# Interface changes in a nanobody designed against SecB

The target was the protein-export chaperone SecB from Gluconacetobacter.

Target sequence: MTEGHAVDTISGAAAGPPASSPPPTPRALIVSQYVKSVAFAVPAAPGVHAAPKVLPVLTLDLDVDARQMDGSPTLFEVALTLRCRGNAAPAGQAPPAPVIFEADIAYASLVSLHDATPATLEALLLIEVPAMIFPAARNMLADLTREAGFAPVLMQPVDFSALYRARR

Starting nanobody, numbered sequentially along the chain: QLQLVETGGGLVKPGGSLRLSCVVSGFPISYYRMAWVRQAPGKELEWVSSINSLVGNTYYEDSVKGRFTISTDNAKNTLYLQMSSLKPEDTAVYYCAREDFNKGGLAYWGQGTQVTVSS

Nothing was measured at the bench, and all structures and effects on binding are computational predictions.

## CDR1 and the base of CDR3

The first candidate carried Y31E in CDR1, where the binder's Tyr31 had rested against target Val158 and Leu163 and hydrogen-bonded to the backbone of Asp159. It ranked far lower than the starting design, which remained the current lead. No reliable binding pose emerged. A charged glutamate was probably a poor substitute for an aromatic ring on this nonpolar patch.

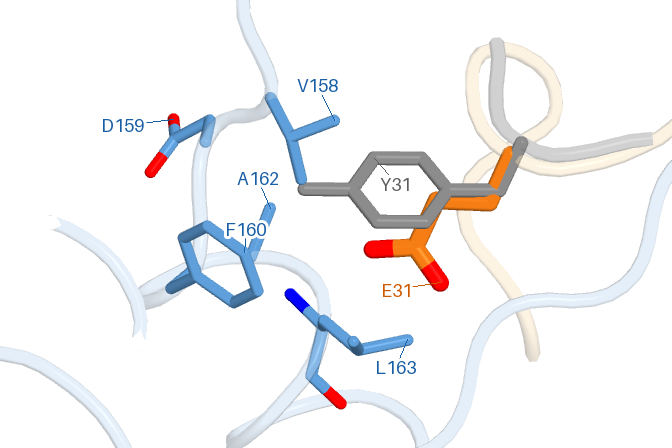
Y31E is overlaid on the earlier design's pose near target Val158, Asp159 and Leu163, with the old side chain gray, the new one orange and target residues blue. Dashes in these pictures mark polar contacts in a single prediction; only those that persist from model to model count as bonds in the text.

In CDR3, E99L replaced a glutamate that had touched target Thr59 and formed a hydrogen bond with it. The candidate ranked lower and was set aside. Its placement on SecB was uncertain, but leucine's side chain cannot form hydrogen bonds, which suggested that the site preferred a polar group.

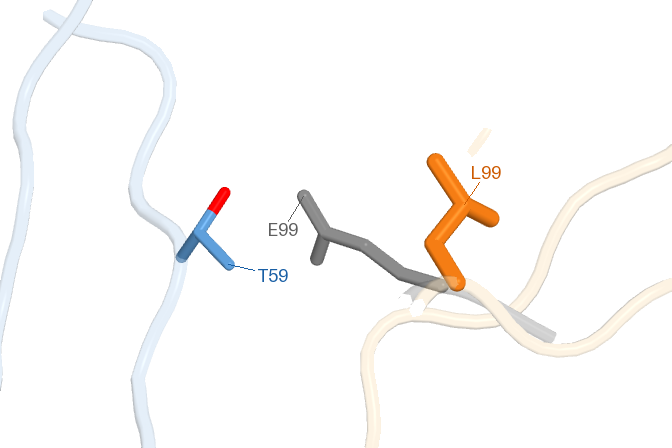
E99L is shown beside target Thr59.

The change I29V shortened a CDR1 residue that had no persistent contact with SecB. This candidate ranked higher and became the current lead. Val29 also stayed off the target, although binder Val55 gained a contact with target Met155. A small adjustment of the loops was possible, but the contacts offered no direct explanation.

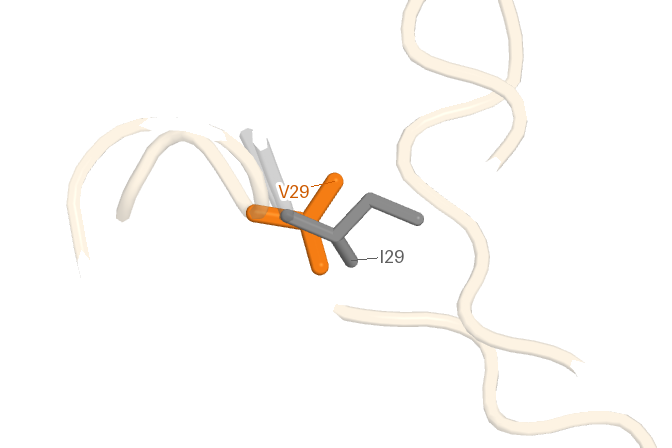
I29V is shown with no target residue near enough to be drawn.

With E99D, the binder's glutamate that hydrogen-bonded to target Thr59 was shortened by one carbon. The ranking was essentially unchanged, and the current lead kept Glu99. Aspartate preserved both the hydrogen bond and the packing with Thr59, while contacts elsewhere were both gained and lost. Together with E99L, this implied that polar character mattered more here than length.

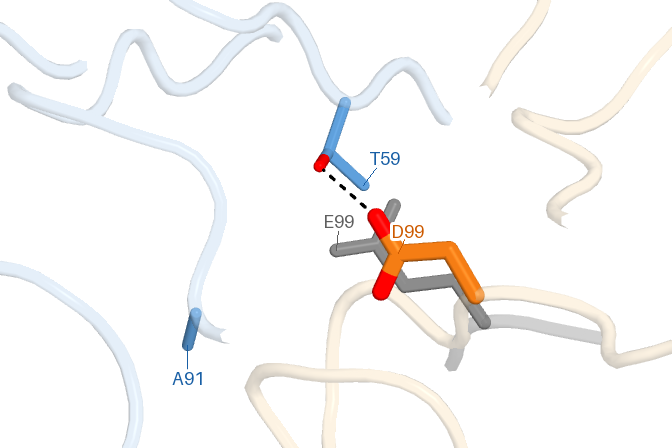
E99D is shown with target Thr59 and Ala91.

The next candidate introduced R33L in CDR1, where arginine had only grazed target Val57, Leu58, Pro90 and Ala91. It ranked far higher and took over as the current lead. Leu33 settled against target Val57, and binder Tyr59 gained contacts with target Leu55 and Pro56, including a hydrogen bond to the Pro56 backbone. Binder Pro28 and Leu54 lost contact with target Leu163 and Leu60, respectively. A compact hydrophobic residue probably suited these nonpolar surroundings better than a long, charged one.

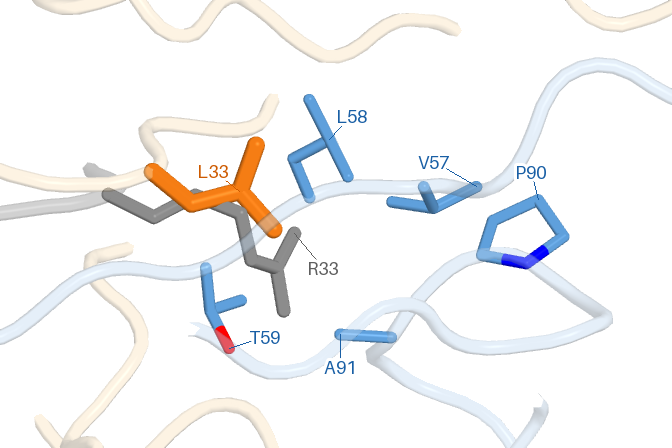
R33L is shown among target Val57, Leu58, Thr59, Pro90 and Ala91.

## CDR2, CDR3 and the target's strands

Three changes came together in G56A, E99D and N102D. In the current lead, Gly56 had no lasting target contact, Glu99 lay against target Thr59, and Asn102 hydrogen-bonded to target Arg83. The combination ranked higher, and all three were carried forward. Ala56 met target Gln156, Asp99 stayed against Thr59, and Asp102 formed a salt bridge with Arg83, while binder Leu54 regained target Leu60. The charge pair was a plausible contributor, although the gain could not be assigned to any single change.

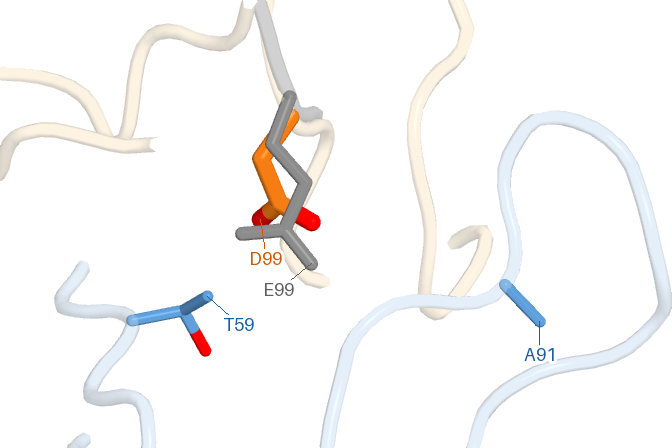
E99D is shown near target Thr59 and Ala91.

Another candidate combined L33R, D99E and D102N, restoring starting residues where Leu33 had touched target Val57, Asp99 had touched target Thr59, and Asp102 had paired with target Arg83. It ranked far lower, so the current lead stood. Arg33 made only glancing contact, Glu99 hydrogen-bonded to Thr59, and Asn102 offered a hydrogen bond in place of the salt bridge. Binder Tyr59 also lost interactions with target Pro56 and Leu58. The drop agreed with the earlier benefit of Leu33, though the three effects were not separated.

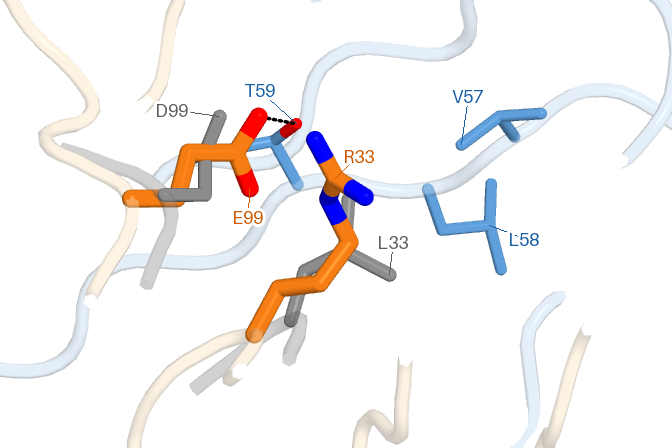
L33R and D99E are shown alongside target Val57, Leu58 and Thr59.

G104W put tryptophan in place of a CDR3 glycine that had just brushed target Arg85 and Pro96. The result was a far lower ranking, and glycine was retained. Trp104 did lie against Pro96, so the contacts alone did not account for the drop. The loop may have needed glycine's backbone freedom or lacked room for a large ring.

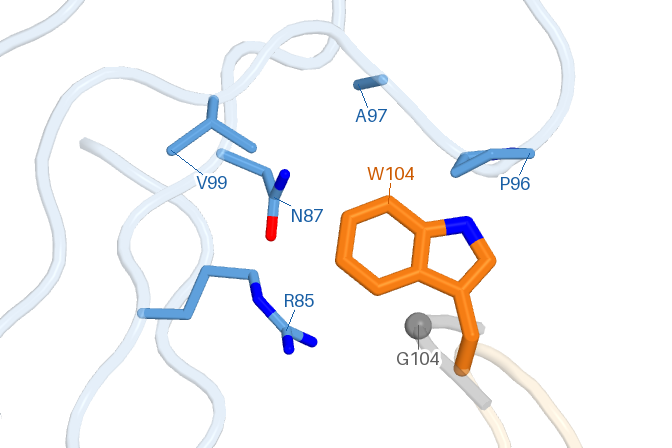
G104W is shown with target Arg85, Asn87, Pro96, Ala97 and Val99.

In CDR2, Y59I removed a tyrosine that had covered target Leu55, Pro56 and Val57 and hydrogen-bonded to the backbone of Pro56 and Leu58. The candidate ranked about level with the current lead and was not adopted. Ile59 still touched Leu55 and Val57, while binder Asn57 took up hydrogen bonds to the same two backbone positions. This neighbor may have compensated for the missing tyrosine.

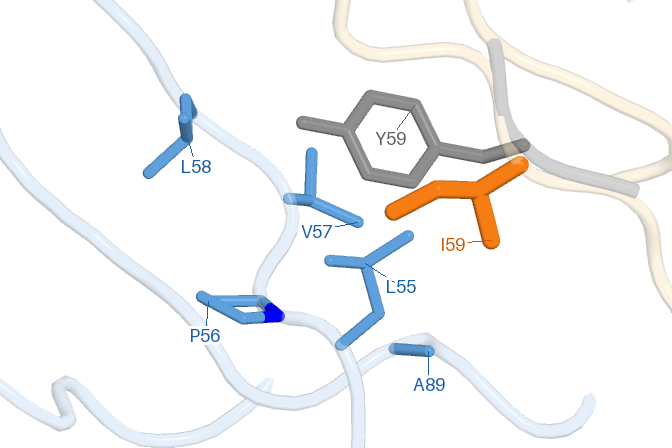
Y59I is shown against target Leu55, Pro56, Val57 and Leu58.

Y59Q exchanged the same tyrosine, lying along target Leu55 to Leu58, for a flexible polar residue. Again the ranking hardly moved, and Tyr59 stayed. Gln59 touched target Val57 and hydrogen-bonded to the backbone of Leu55 and Pro56, and binder Asn57 also bonded to Pro56. Because this stretch of SecB offered both nonpolar side chains and accessible backbone, it could apparently accept either kind of partner.

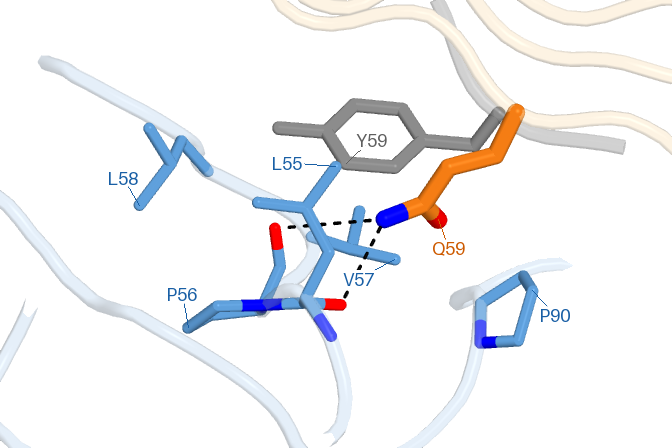
Y59Q is shown with target Leu55 through Leu58 and Pro90.

## CDR1 and the target's loops

The change S30F replaced a CDR1 serine that made no sustained contact with SecB. Ranking higher, this candidate became the current lead. Phe30 lay against target Gln156, while binder Ala56 lost its contact with that residue and binder Leu54 lost target Leu60. The broad ring probably covered the glutamine well enough to outweigh those losses.

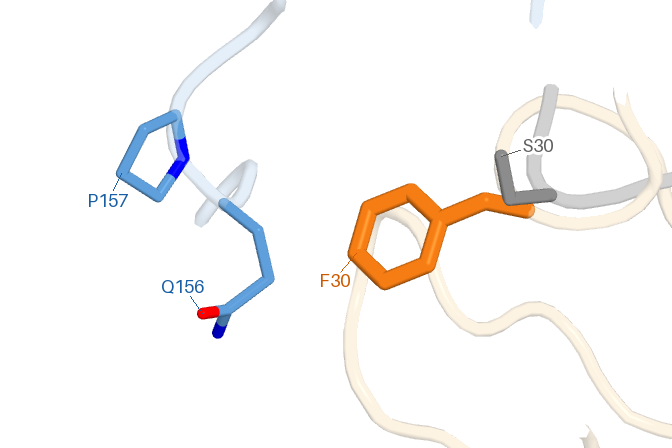
S30F is shown next to target Gln156 and Pro157.

L33F enlarged the binder's leucine that sat against target Val57. The candidate ranked lower and was dropped. Phe33 reached target Val57, Thr59, Pro90 and Ala91, and the binder's framework residue Trp47 gained target Gln93. However, binder Tyr59 lost its hold on target Leu55 and Pro56, suggesting that the extra bulk disturbed the neighboring fit.

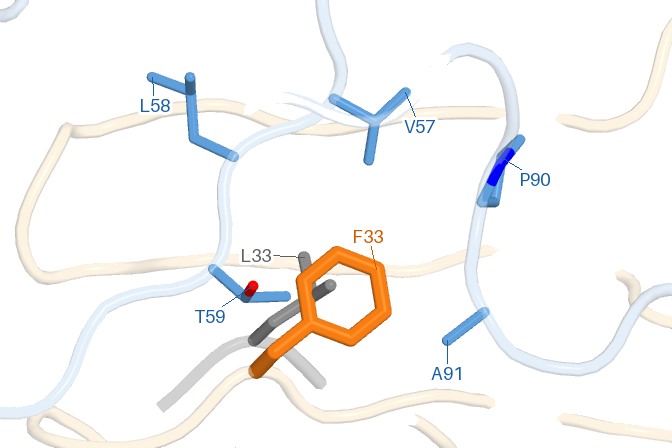
L33F is shown amid target Val57, Leu58, Thr59, Pro90 and Ala91.

L33Y placed tyrosine at the same site, where leucine contacted target Val57. It too ranked lower, leaving Leu33 in place. Tyr33 touched target Thr59 and Ala91 and hydrogen-bonded to the Ala91 backbone, but it left Val57, and binder Tyr59 lost the same contacts as with phenylalanine. Both aromatic residues seemed too large for the site, despite the interactions they added.

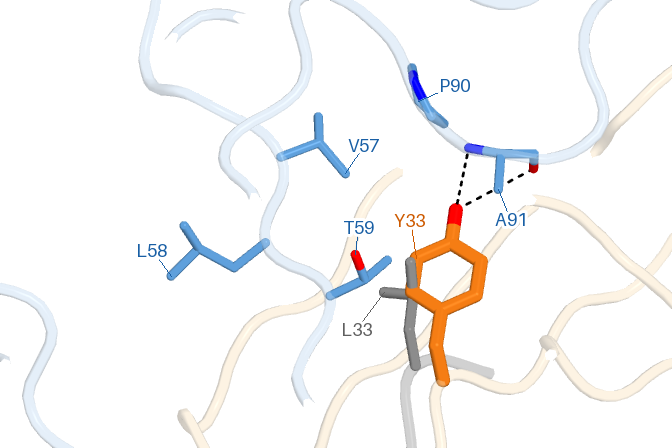
L33Y is shown with target Val57 through Thr59, Pro90 and Ala91.

## Hydrophobic contacts of CDR3 and CDR2

L106A trimmed a CDR3 leucine that had leaned on target Ala91. This lowered the ranking, and the change was not kept. Ala106 made no stable target contact, and a hydrogen bond between binder Asp99 and target Thr59 disappeared. Leucine's length was probably needed to reach the target loop and may also have steadied CDR3.

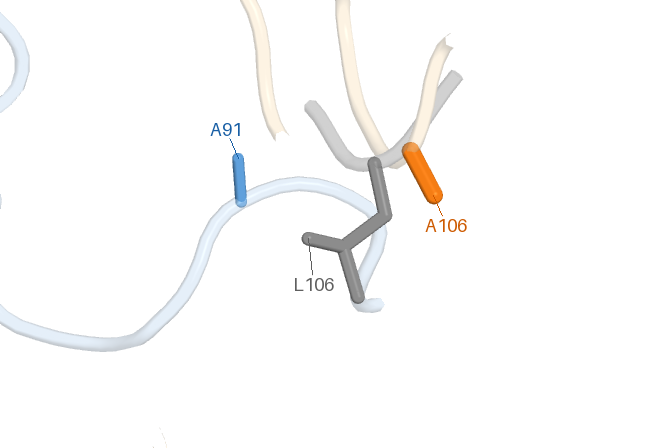
L106A is shown beside target Ala91.

S53G, F101M and D102G were introduced together. Binder Ser53 had only skimmed target Gln156, whereas Phe101 had spanned target Thr59, Leu60, Asp61, Arg83, Cys84 and Arg85, with its backbone hydrogen-bonded to Arg85. Binder Asp102 had supplied the salt bridge to Arg83. The candidate ranked far lower and was discarded. Met101 kept most of the ring's contacts but not Asp61, Gly102 had no stable partner, and binder Tyr31 lost target Leu163. Loss of the salt bridge, loss of the flat ring and the flexibility of two new glycines could each have contributed.

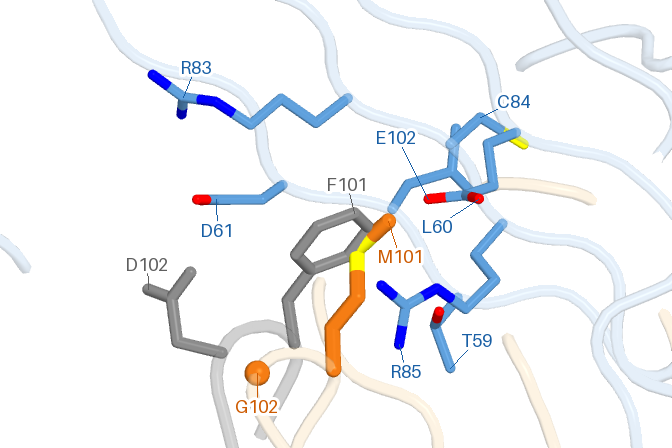
F101M and D102G are shown with target Thr59 through Asp61, Arg83 through Arg85, and Glu102.

In CDR2, L54Y replaced a leucine that had touched target Met155 and shared a backbone-to-backbone hydrogen bond with Gln156. The candidate ranked lower than the current lead, which was retained. Tyr54 kept both interactions and added target Leu60, Leu62 and Val158, but binder Phe30 lost Gln156 and binder Tyr31 lost Val158. The larger side chain appeared to compete with CDR1 for the same surface.

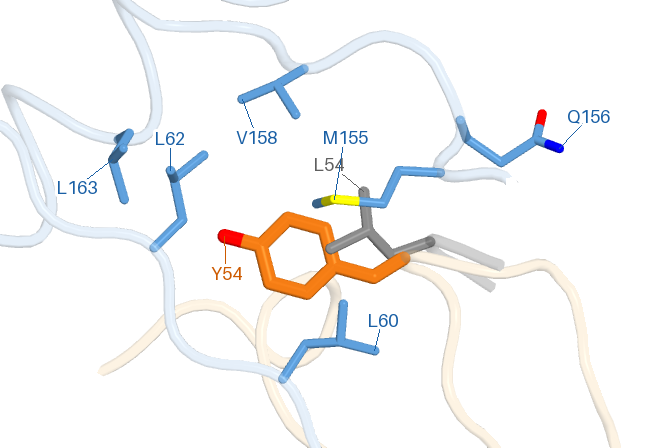
L54Y is shown among target Leu60, Leu62, Met155, Gln156, Val158 and Leu163.

## The assembled interface

The best design was the S30F candidate, which carried I29V, S30F, R33L, G56A, E99D and N102D. It ranked far higher than the starting nanobody, and its interface was predicted with confidence.

Final sequence: QLQLVETGGGLVKPGGSLRLSCVVSGFPVFYYLMAWVRQAPGKELEWVSSINSLVANTYYEDSVKGRFTISTDNAKNTLYLQMSSLKPEDTAVYYCARDDFDKGGLAYWGQGTQVTVSS

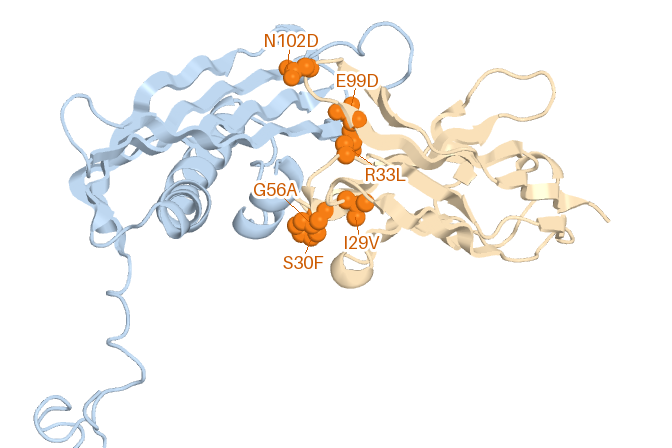
The whole final complex is shown with the target pale blue, the binder pale orange and the side chains that differ from the start as orange spheres.

Along the target strand from Val57 to Asp61, the predictions favored a medium-sized aliphatic residue at binder position 33 and an acidic hydrogen-bonding partner at position 99, either aspartate or glutamate. Binder Phe101 bridged this strand and the one bearing target Arg83, which paired with binder Asp102, although the evidence for positions 101 and 102 came only from combined changes. Binder position 59 accepted tyrosine, isoleucine or glutamine.

On the target surface from Met155 to Leu163, the predictions favored aromatic residues at binder positions 30 and 31, with leucine at 54. Elsewhere in the binder, they preferred valine at 29, glycine at 104 and a leucine at 106 that reached target Ala91. Binder Pro28, Trp47, Asn52 and Val55 also contacted SecB but were never varied.

The predictions argued against glutamate at binder position 31, arginine at 33, leucine at 99, alanine at 106 and bulky rings at 33, 54 or 104. Those rings all added local contacts yet ranked lower, so better predicted binding seemed to depend on side chains that fitted their own sites without unsettling their neighbors.